A methionine on a short helix, a few residues along from a tryptophan, marks this binding site on a cupin domain-containing protein from Minwuia. The binder is a nanobody, with residues numbered sequentially rather than by an antibody scheme. Every structure and outcome here is a computer prediction, and nothing has been measured.

Target sequence: MAMTEHARATADACYMIDTGAQRFRAHDTADFWPKMMAGEIEGEALVSFFRMESDFPHWEMHPEGDELFVLHSGEIKVVLEQDGAETVFRLKARQTCVIPRGAWHFAYCVAPGDLTVITFGEGTQHRAVDGAPGTAA

Starting nanobody: QVQLVESGGALVQPGGSLRLSCAASGFTYDSLNYRWYRQAPGKEREWVAGMLTWLDMTSYEDSVKGRFTISRDDARNTVYLQMNSLKPEDTAVYYCNVKNTGDYWGQGTQVTVSS

Folding the sequences together gives this model.
């Protein structure tokens, strides 16, 4: 029991960082959003693990904190919109980037891969892509 | 100004149905975390149902699963709570809530389930 409780597959778990308690709080991936909707989640930042096989479905903006991307494999193209300016860059395997608070961002999947995202996500907003993902590039 | 206005609360017999509405205005973006809460006399306010509009995802408190359904009319920016098979323990003031960069509440609508 104890050994299986210490190791979790990335597909099965996500983690809230609770800075007040100085703890990582594990959640089953399948249960996280229902618990979030119910107000049962403690902590300030979410550590998520994704298999990227398609473009992001929406633009996102995190008004209350930064987001960190850690790309383990594959390649994505990141678009940031902030203060009337657009920044476009590629993120390749074994690279990281910070999405600044207040920046709208979107990503194209250039090659499938695994991405870890750490998000201070209070107040996150979403914006539909005009027609479909990929129209901004 | 952000506003949430609930309506549809009524007196209804056990086993009956009722549909609550929450009209939302003043939000500058189209992705919202809608929640329904309720508070019975002498009890803590409790979460009932939620919807994340950008994920088209819904979730329900166990005691209402299968009886209550949350839905949205995007054209009217209105969220509904369809309540079927109502029981006396569902008697409460029902509140609409949106939590994003702020925490916004309506003033509530009274639902009373009694013979």
């Amino acid at each position: 029991m104890a050994m299986t409780e210490h190791a979790r597959a990335t597909a099965d778990a996500c983690y809230m960082i609770d800075t007040g308690a100085q703890r990582f709080r594990a959640h089953d991936t399948a249960d996280f959003w229902p618990k979030m909707m119910a107000g049962e989640i403690e902590g300030e930042a979410l550590v998520s693990f994704f298999r990227m096989e398609s473009d992001f479905p929406h633009w996102e903006m995190h008004p209350e904190g930064d987001e960190l991307f850690v790309l383990h494999s594959g390649e994505i193209k990141v678009v940031l919109e902030q203060d009337g300016a657009e920044t476009v860059f590629r993120l390749k395997a074994r690279q990281t980037c910070v999405i600044p608070r207040g920046a709208w961002h979107f990503a194209y999947c250039v090659a499938p891969g695994d991405l870890t995202v750490i998000t201070f996500g209070e107040g996150t907003q979403h914006r539909a892509v005009d027609g479909a993902p990929g129209t901004a590039a | 100004q952000v506003q949430l206005v609930e309506s549809g609360g009524a007196l209804v017999q056990p086993g009956g149905s009722l549909r609550l509405s929450c009209a939302a205005s003043g939000f500058t973006y189209d992705s919202l975390n809608y929640r329904w809460y309720r508070q019975a006399p002498g009890k803590e306010r409790e979460w009932v149902a939620g919807m994340l509009t950008w994920l088209d995802m819904t979730s329900y408190e166990d005691s209402v699963k299968g009886r209550f359904t949350i839905s949205r009319d995007d054209a009217r920016n209105t969220v509904y709570l369809q309540m079927n098979s109502l029981k006396p323990e569902d008697t409460a003031v029902y509140y609409c809530n949106v939590k994003n960069t702020g925490d916004y509440w309506g003033q509530g609508t009274q639902v009373t389930v009694s013979s």

The target's helix presents Trp33, Pro34, Met36, Met37 and Ala38, and is met by the nanobody's CDR2 loop and framework Trp47. The CDR1 and CDR3 loops reach a second patch, made of the target's Pro63 and its stretch from Glu122 to His126. In each round, the mutated residues are the nanobody's and the partners they touch are the target's.

The first round pairs L52R with K99V. Leu52 in CDR2 rests against Trp33 and Met37, while Lys99 in CDR3 forms a salt bridge with Glu122. Predicted affinity falls, and the model finds no convincing way to dock the variant. Putting a charge against greasy side chains could be responsible, as could removing the salt bridge.

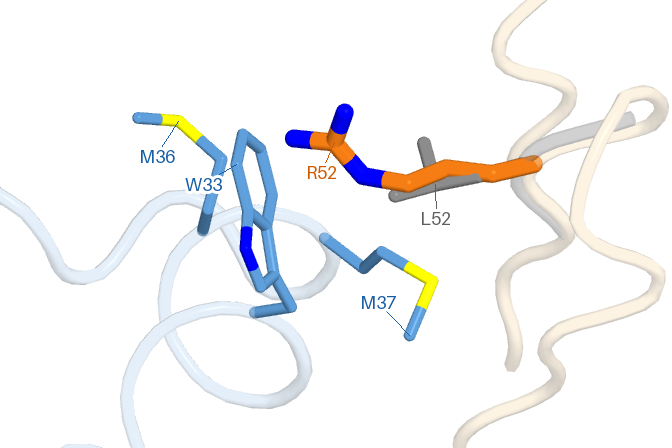
L52R overlaid on the earlier pose near the target's Trp33, Met36 and Met37, with the old side chain gray, the new one orange and target residues blue. Each close-up shows one of several predicted models, with close polar atoms joined by dashes; the discussion ignores those that don't recur across predictions.

Next come G50Y and M57S, both in CDR2. Gly50 only grazes Met37, whereas Met57 lies against Trp33 and Met37. The predicted interaction weakens, and no reliable pose emerges. Tyrosine may not fit where glycine sat, and serine is probably too small and polar to cover the helix as methionine does.

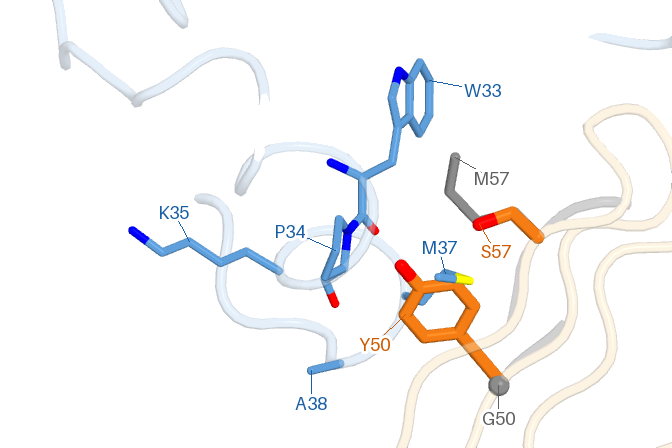
G50Y and M57S overlaid on the earlier pose, with the target's Trp33, Pro34, Lys35, Met37 and Ala38.

Round three combines L52R with K99R, again replacing the leucine on Trp33 and Met37 and the lysine paired with Glu122. The result is a probable impairment, with the binding mode unresolved. Since arginine keeps the positive charge at 99, suspicion leans toward L52R, though that mutation is never tested alone.

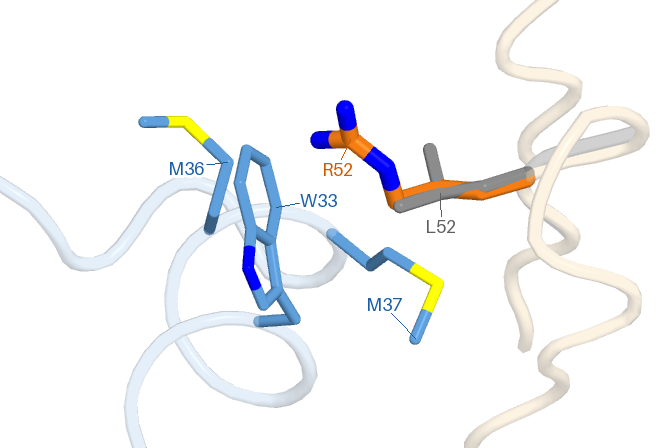
L52R overlaid on the earlier pose beside the target's Trp33, Met36 and Met37.

Round four tries R35W in CDR1 and L55W in CDR2. Arg35 brushes Met36 and Met37, and Leu55 leans on Trp33. The variant is predicted to bind about as well as the running best, and is not kept. The new Trp35 settles against Met37, Trp55 meets His58, and the nanobody's Trp54 also packs and hydrogen bonds with His58. Meanwhile, Lys99 loses its salt bridge, so gains and losses may cancel.

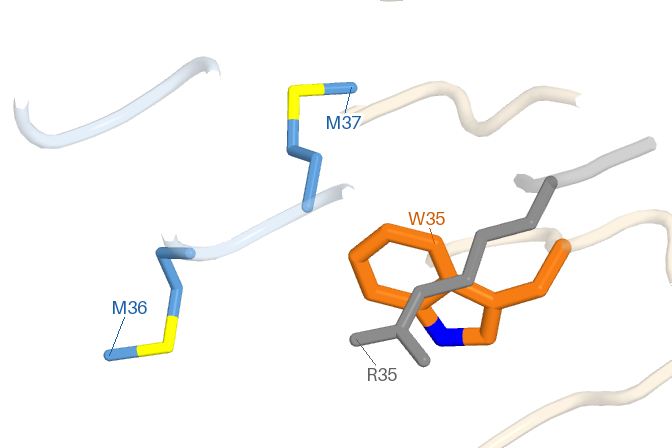
R35W beside the target's Met36 and Met37.

Round five brings D30A and L32E to CDR1. Asp30 skims His126 and Arg127, and Leu32 has no lasting contact. The model expects improved binding, making this the running best. Ala30 only brushes Gln125, but Glu32 lies along Gln125 and His126, hydrogen bonding to the histidine's backbone and side chain. The nanobody's Ser31 gives up its backbone bond there, while its Arg35 gains one to Met36. A carboxylate plausibly suits this polar strand better than leucine, although D30A may contribute too.

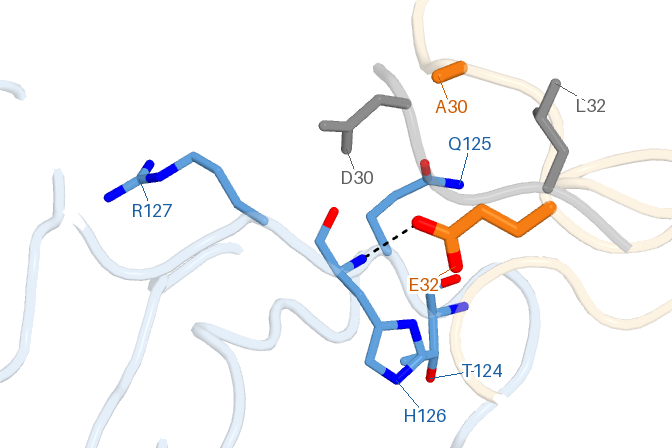
L32E and D30A with the target's Thr124, Gln125, His126 and Arg127.

On that new base, round six makes W54F and N100L. Trp54 in CDR2 touches Trp33, His58 and His126, hydrogen bonding to the last, and Asn100 in CDR3 hydrogen bonds to Gln125. Predicted affinity drops sharply, and no trustworthy pose is found. Neither new side chain can donate a hydrogen bond, which may matter on this polar patch.

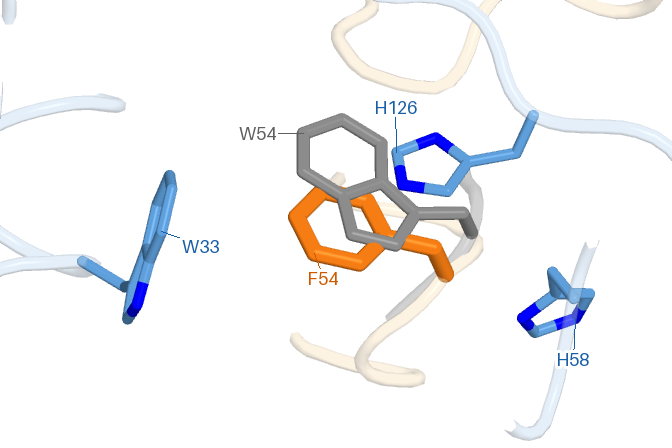
W54F among the target's Trp33, His58 and His126.

Round seven changes the same residues with W54Q and N100V, replacing the ring between Trp33 and the histidines and the amide bonded to Gln125. The modelled interaction is greatly weakened, again without a settled pose. Glutamine can hydrogen bond but lacks a broad ring, so position 54 may need both features. Alternatively, the hydrophobic residue at 100 could be hurting in both rounds.

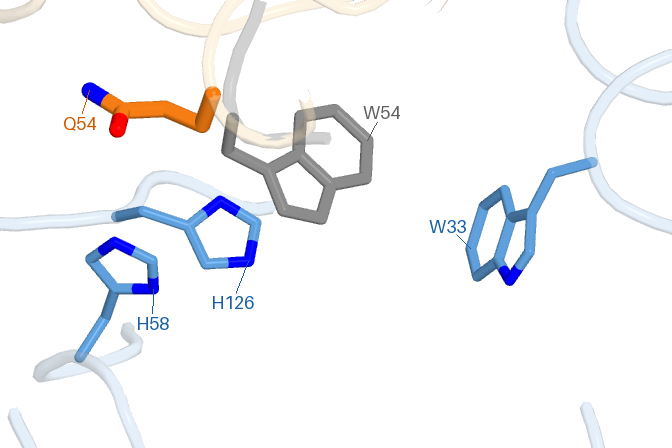
W54Q among the target's Trp33, His58 and His126.

Round eight introduces L55Y and M57E in CDR2. Leu55 contacts Trp33, and Met57 now spans Trp33, Pro34 and Met37. A severe impairment is predicted, and the model cannot place the nanobody with confidence. Since a bulky ring at 55 was tolerated in round four, the likelier cause is glutamate's charge against the nonpolar helix face.

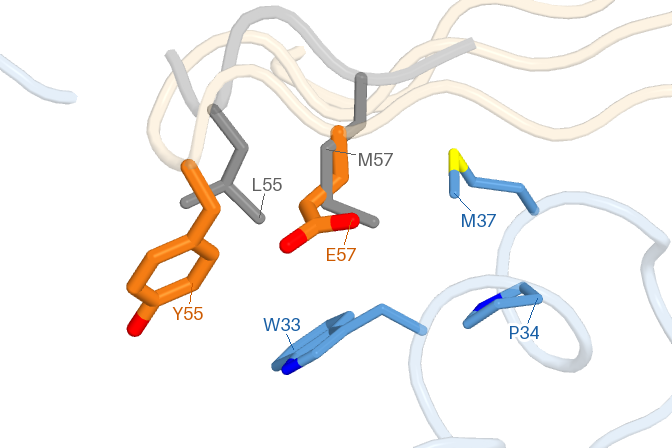
M57E and L55Y near the target's Trp33, Pro34 and Met37.

In round nine, E32G and N100I replace the glutamate bonded to His126 and the asparagine bonded to Gln125. The variant is a worse predicted binder than the running best. Gly32 makes no persistent contact, Ile100 merely grazes Gly123, and the nanobody's Arg35 loses its bonds to the backbone of Met36 and Met37. The lost hydrogen bonds are a reasonable explanation.

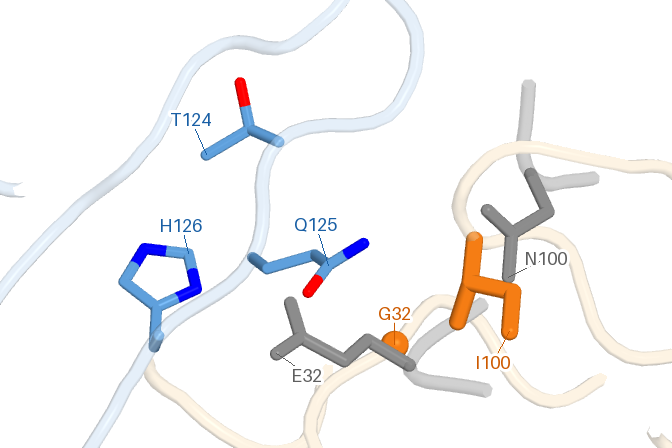
E32G and N100I with the target's Thr124, Gln125 and His126.

Round ten couples E32T with S59F. Glu32 holds Gln125 and His126, and Ser59 in CDR2 sits against Met37. The model expects greatly diminished binding. Phe59 spreads over Trp33, Pro34 and Met37, but Thr32 only skims Thr124 and His126. Arg35 again loses its backbone bonds, and Met57 leaves Pro34. Threonine seems too short to stand in for glutamate, and the added ring may crowd its neighbors.

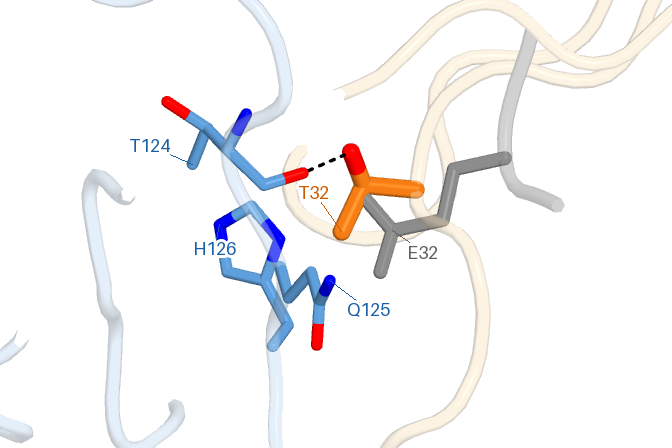
E32T beside the target's Thr124, Gln125 and His126.

Round eleven tests Y29D in CDR1 and T101I in CDR3. Tyr29 lies against Met61 and Gln125, and Thr101 against Pro63. Predicted affinity rises, and the variant becomes the running best. Asp29 stays against Gln125 and adds a hydrogen bond to it, Ile101 keeps the contact with Pro63, and the nanobody's Ser59 picks up Pro34. Aspartate can accept a bond from glutamine's amide, and isoleucine is a natural match for proline's nonpolar ring, so either could account for the gain.

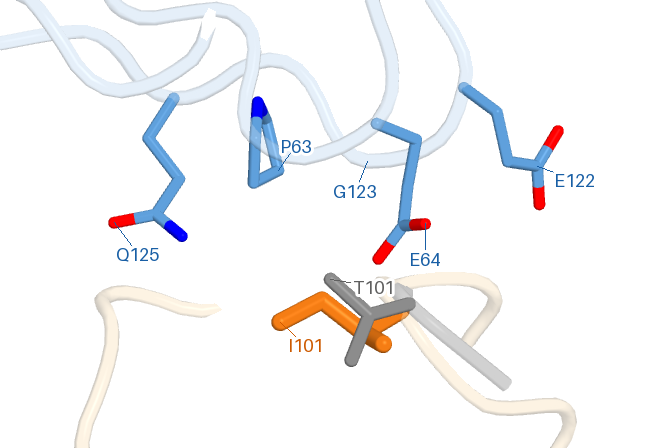
T101I with the target's Pro63, Glu64, Glu122, Gly123 and Gln125.

Round twelve applies M51I and W54Q to that design's CDR2. Met51 hardly reaches Met37, while Trp54 bridges Trp33 and His126 and hydrogen bonds to the histidine. The predicted interaction becomes far weaker, with no dependable pose. Position 100 is unchanged this time, which strengthens the case for tryptophan at 54, though M51I could also disturb the loop.

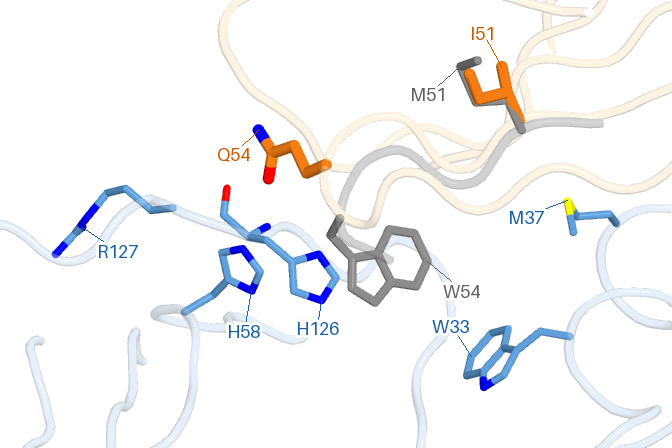
W54Q and M51I overlaid on the earlier pose, with the target's Trp33, Met37, His58, His126 and Arg127.

Round thirteen makes L52E and I101Q, replacing the leucine on Trp33 and Met37 and the isoleucine on Pro63. The prediction is a large impairment. Glu52 keeps Met37 but loses Trp33, Gln101 trades Pro63 for Gln125, and Lys99's salt bridge disappears, although Ala30 moves against Gln125. Both mutations offer polar groups to nonpolar partners, a likely cost.

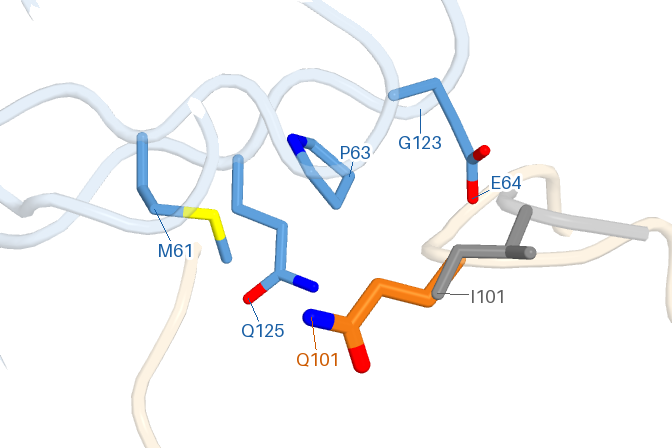
I101Q with the target's Met61, Pro63, Glu64, Gly123 and Gln125.

Round fourteen joins D29Y to S59W. Asp29 hydrogen bonds to Gln125, and Ser59 nestles against Pro34 and Met37. This variant is predicted to bind far worse than the running best, and its pose is uncertain. Tyrosine at 29 was compatible with docking earlier, so crowding by tryptophan at 59 is the stronger suspect, perhaps compounded by losing aspartate's bond.

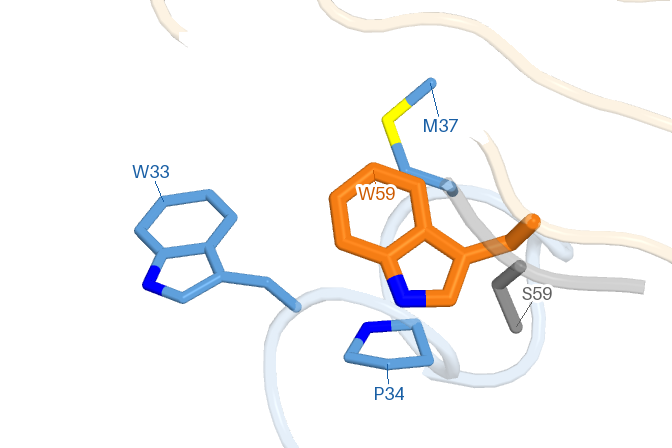
S59W beside the target's Trp33, Pro34 and Met37.

Round fifteen tries N33L in CDR1 and N100S in CDR3. The nanobody's Asn33 has only a glancing contact with Met37, and Asn100 now just brushes Gly123 and Gln125. The model expects improved binding, and both mutations are kept. Leu33 packs against Met37, Ser100 remains at the margin, Ala30's backbone bonds to Gln125, and Ile101 reaches that glutamine too. Leucine probably covers the methionine better, while the contacts say little about serine's share.

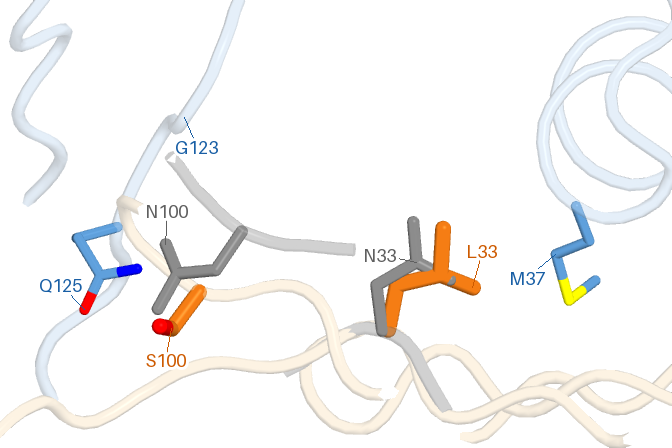
N100S and N33L with the target's Met37, Gly123 and Gln125.

That variant is the best overall, carrying Y29D, D30A, L32E, N33L, N100S and T101I. It is predicted to bind far better than the starting nanobody, with moderate confidence in the modelled interface.

Final nanobody: QVQLVESGGALVQPGGSLRLSCAASGFTDASELYRWYRQAPGKEREWVAGMLTWLDMTSYEDSVKGRFTISRDDARNTVYLQMNSLKPEDTAVYYCNVKSIGDYWGQGTQVTVSS

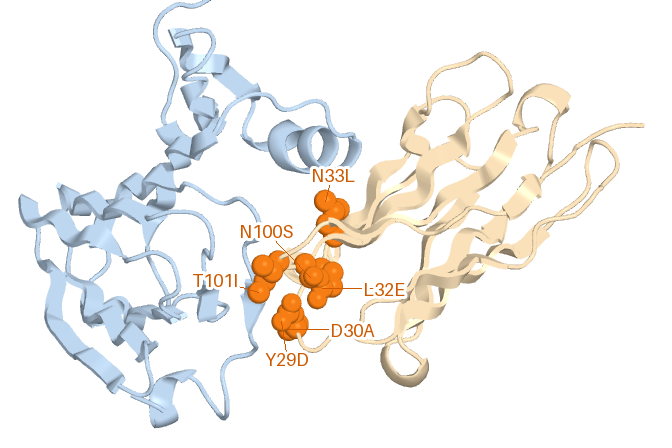
The final complex, with the target pale blue, the nanobody pale orange and side chains that differ from the start as orange spheres.

So what does this target want? The predictions favor nonpolar cover for its Trp33, Pro34 and Met37, supplied by the nanobody's Leu33, Trp47, Leu52, Leu55 and Met57, with a small residue at 59. The nanobody's Arg35 and Trp47 add hydrogen bonds to the backbone of Met37, and its Trp54 links the target's Trp33 to His126.

On the other patch, the predictions favor isoleucine at nanobody position 101 against the target's Pro63, lysine at 99 opposite Glu122, and hydrogen bonding partners for Gln125 and His126. Acidic residues at 29 and 32 arrive with predicted gains, though neither is among the final model's main contacts, where Ala30's backbone bonds to Gln125.

The changes to avoid in the nanobody are charges at 52 or 57, large rings at 59, replacing Trp54, shortening Glu32, and hydrophobic side chains at 100. Because every mutation comes with a partner, these preferences are inferences from pairs.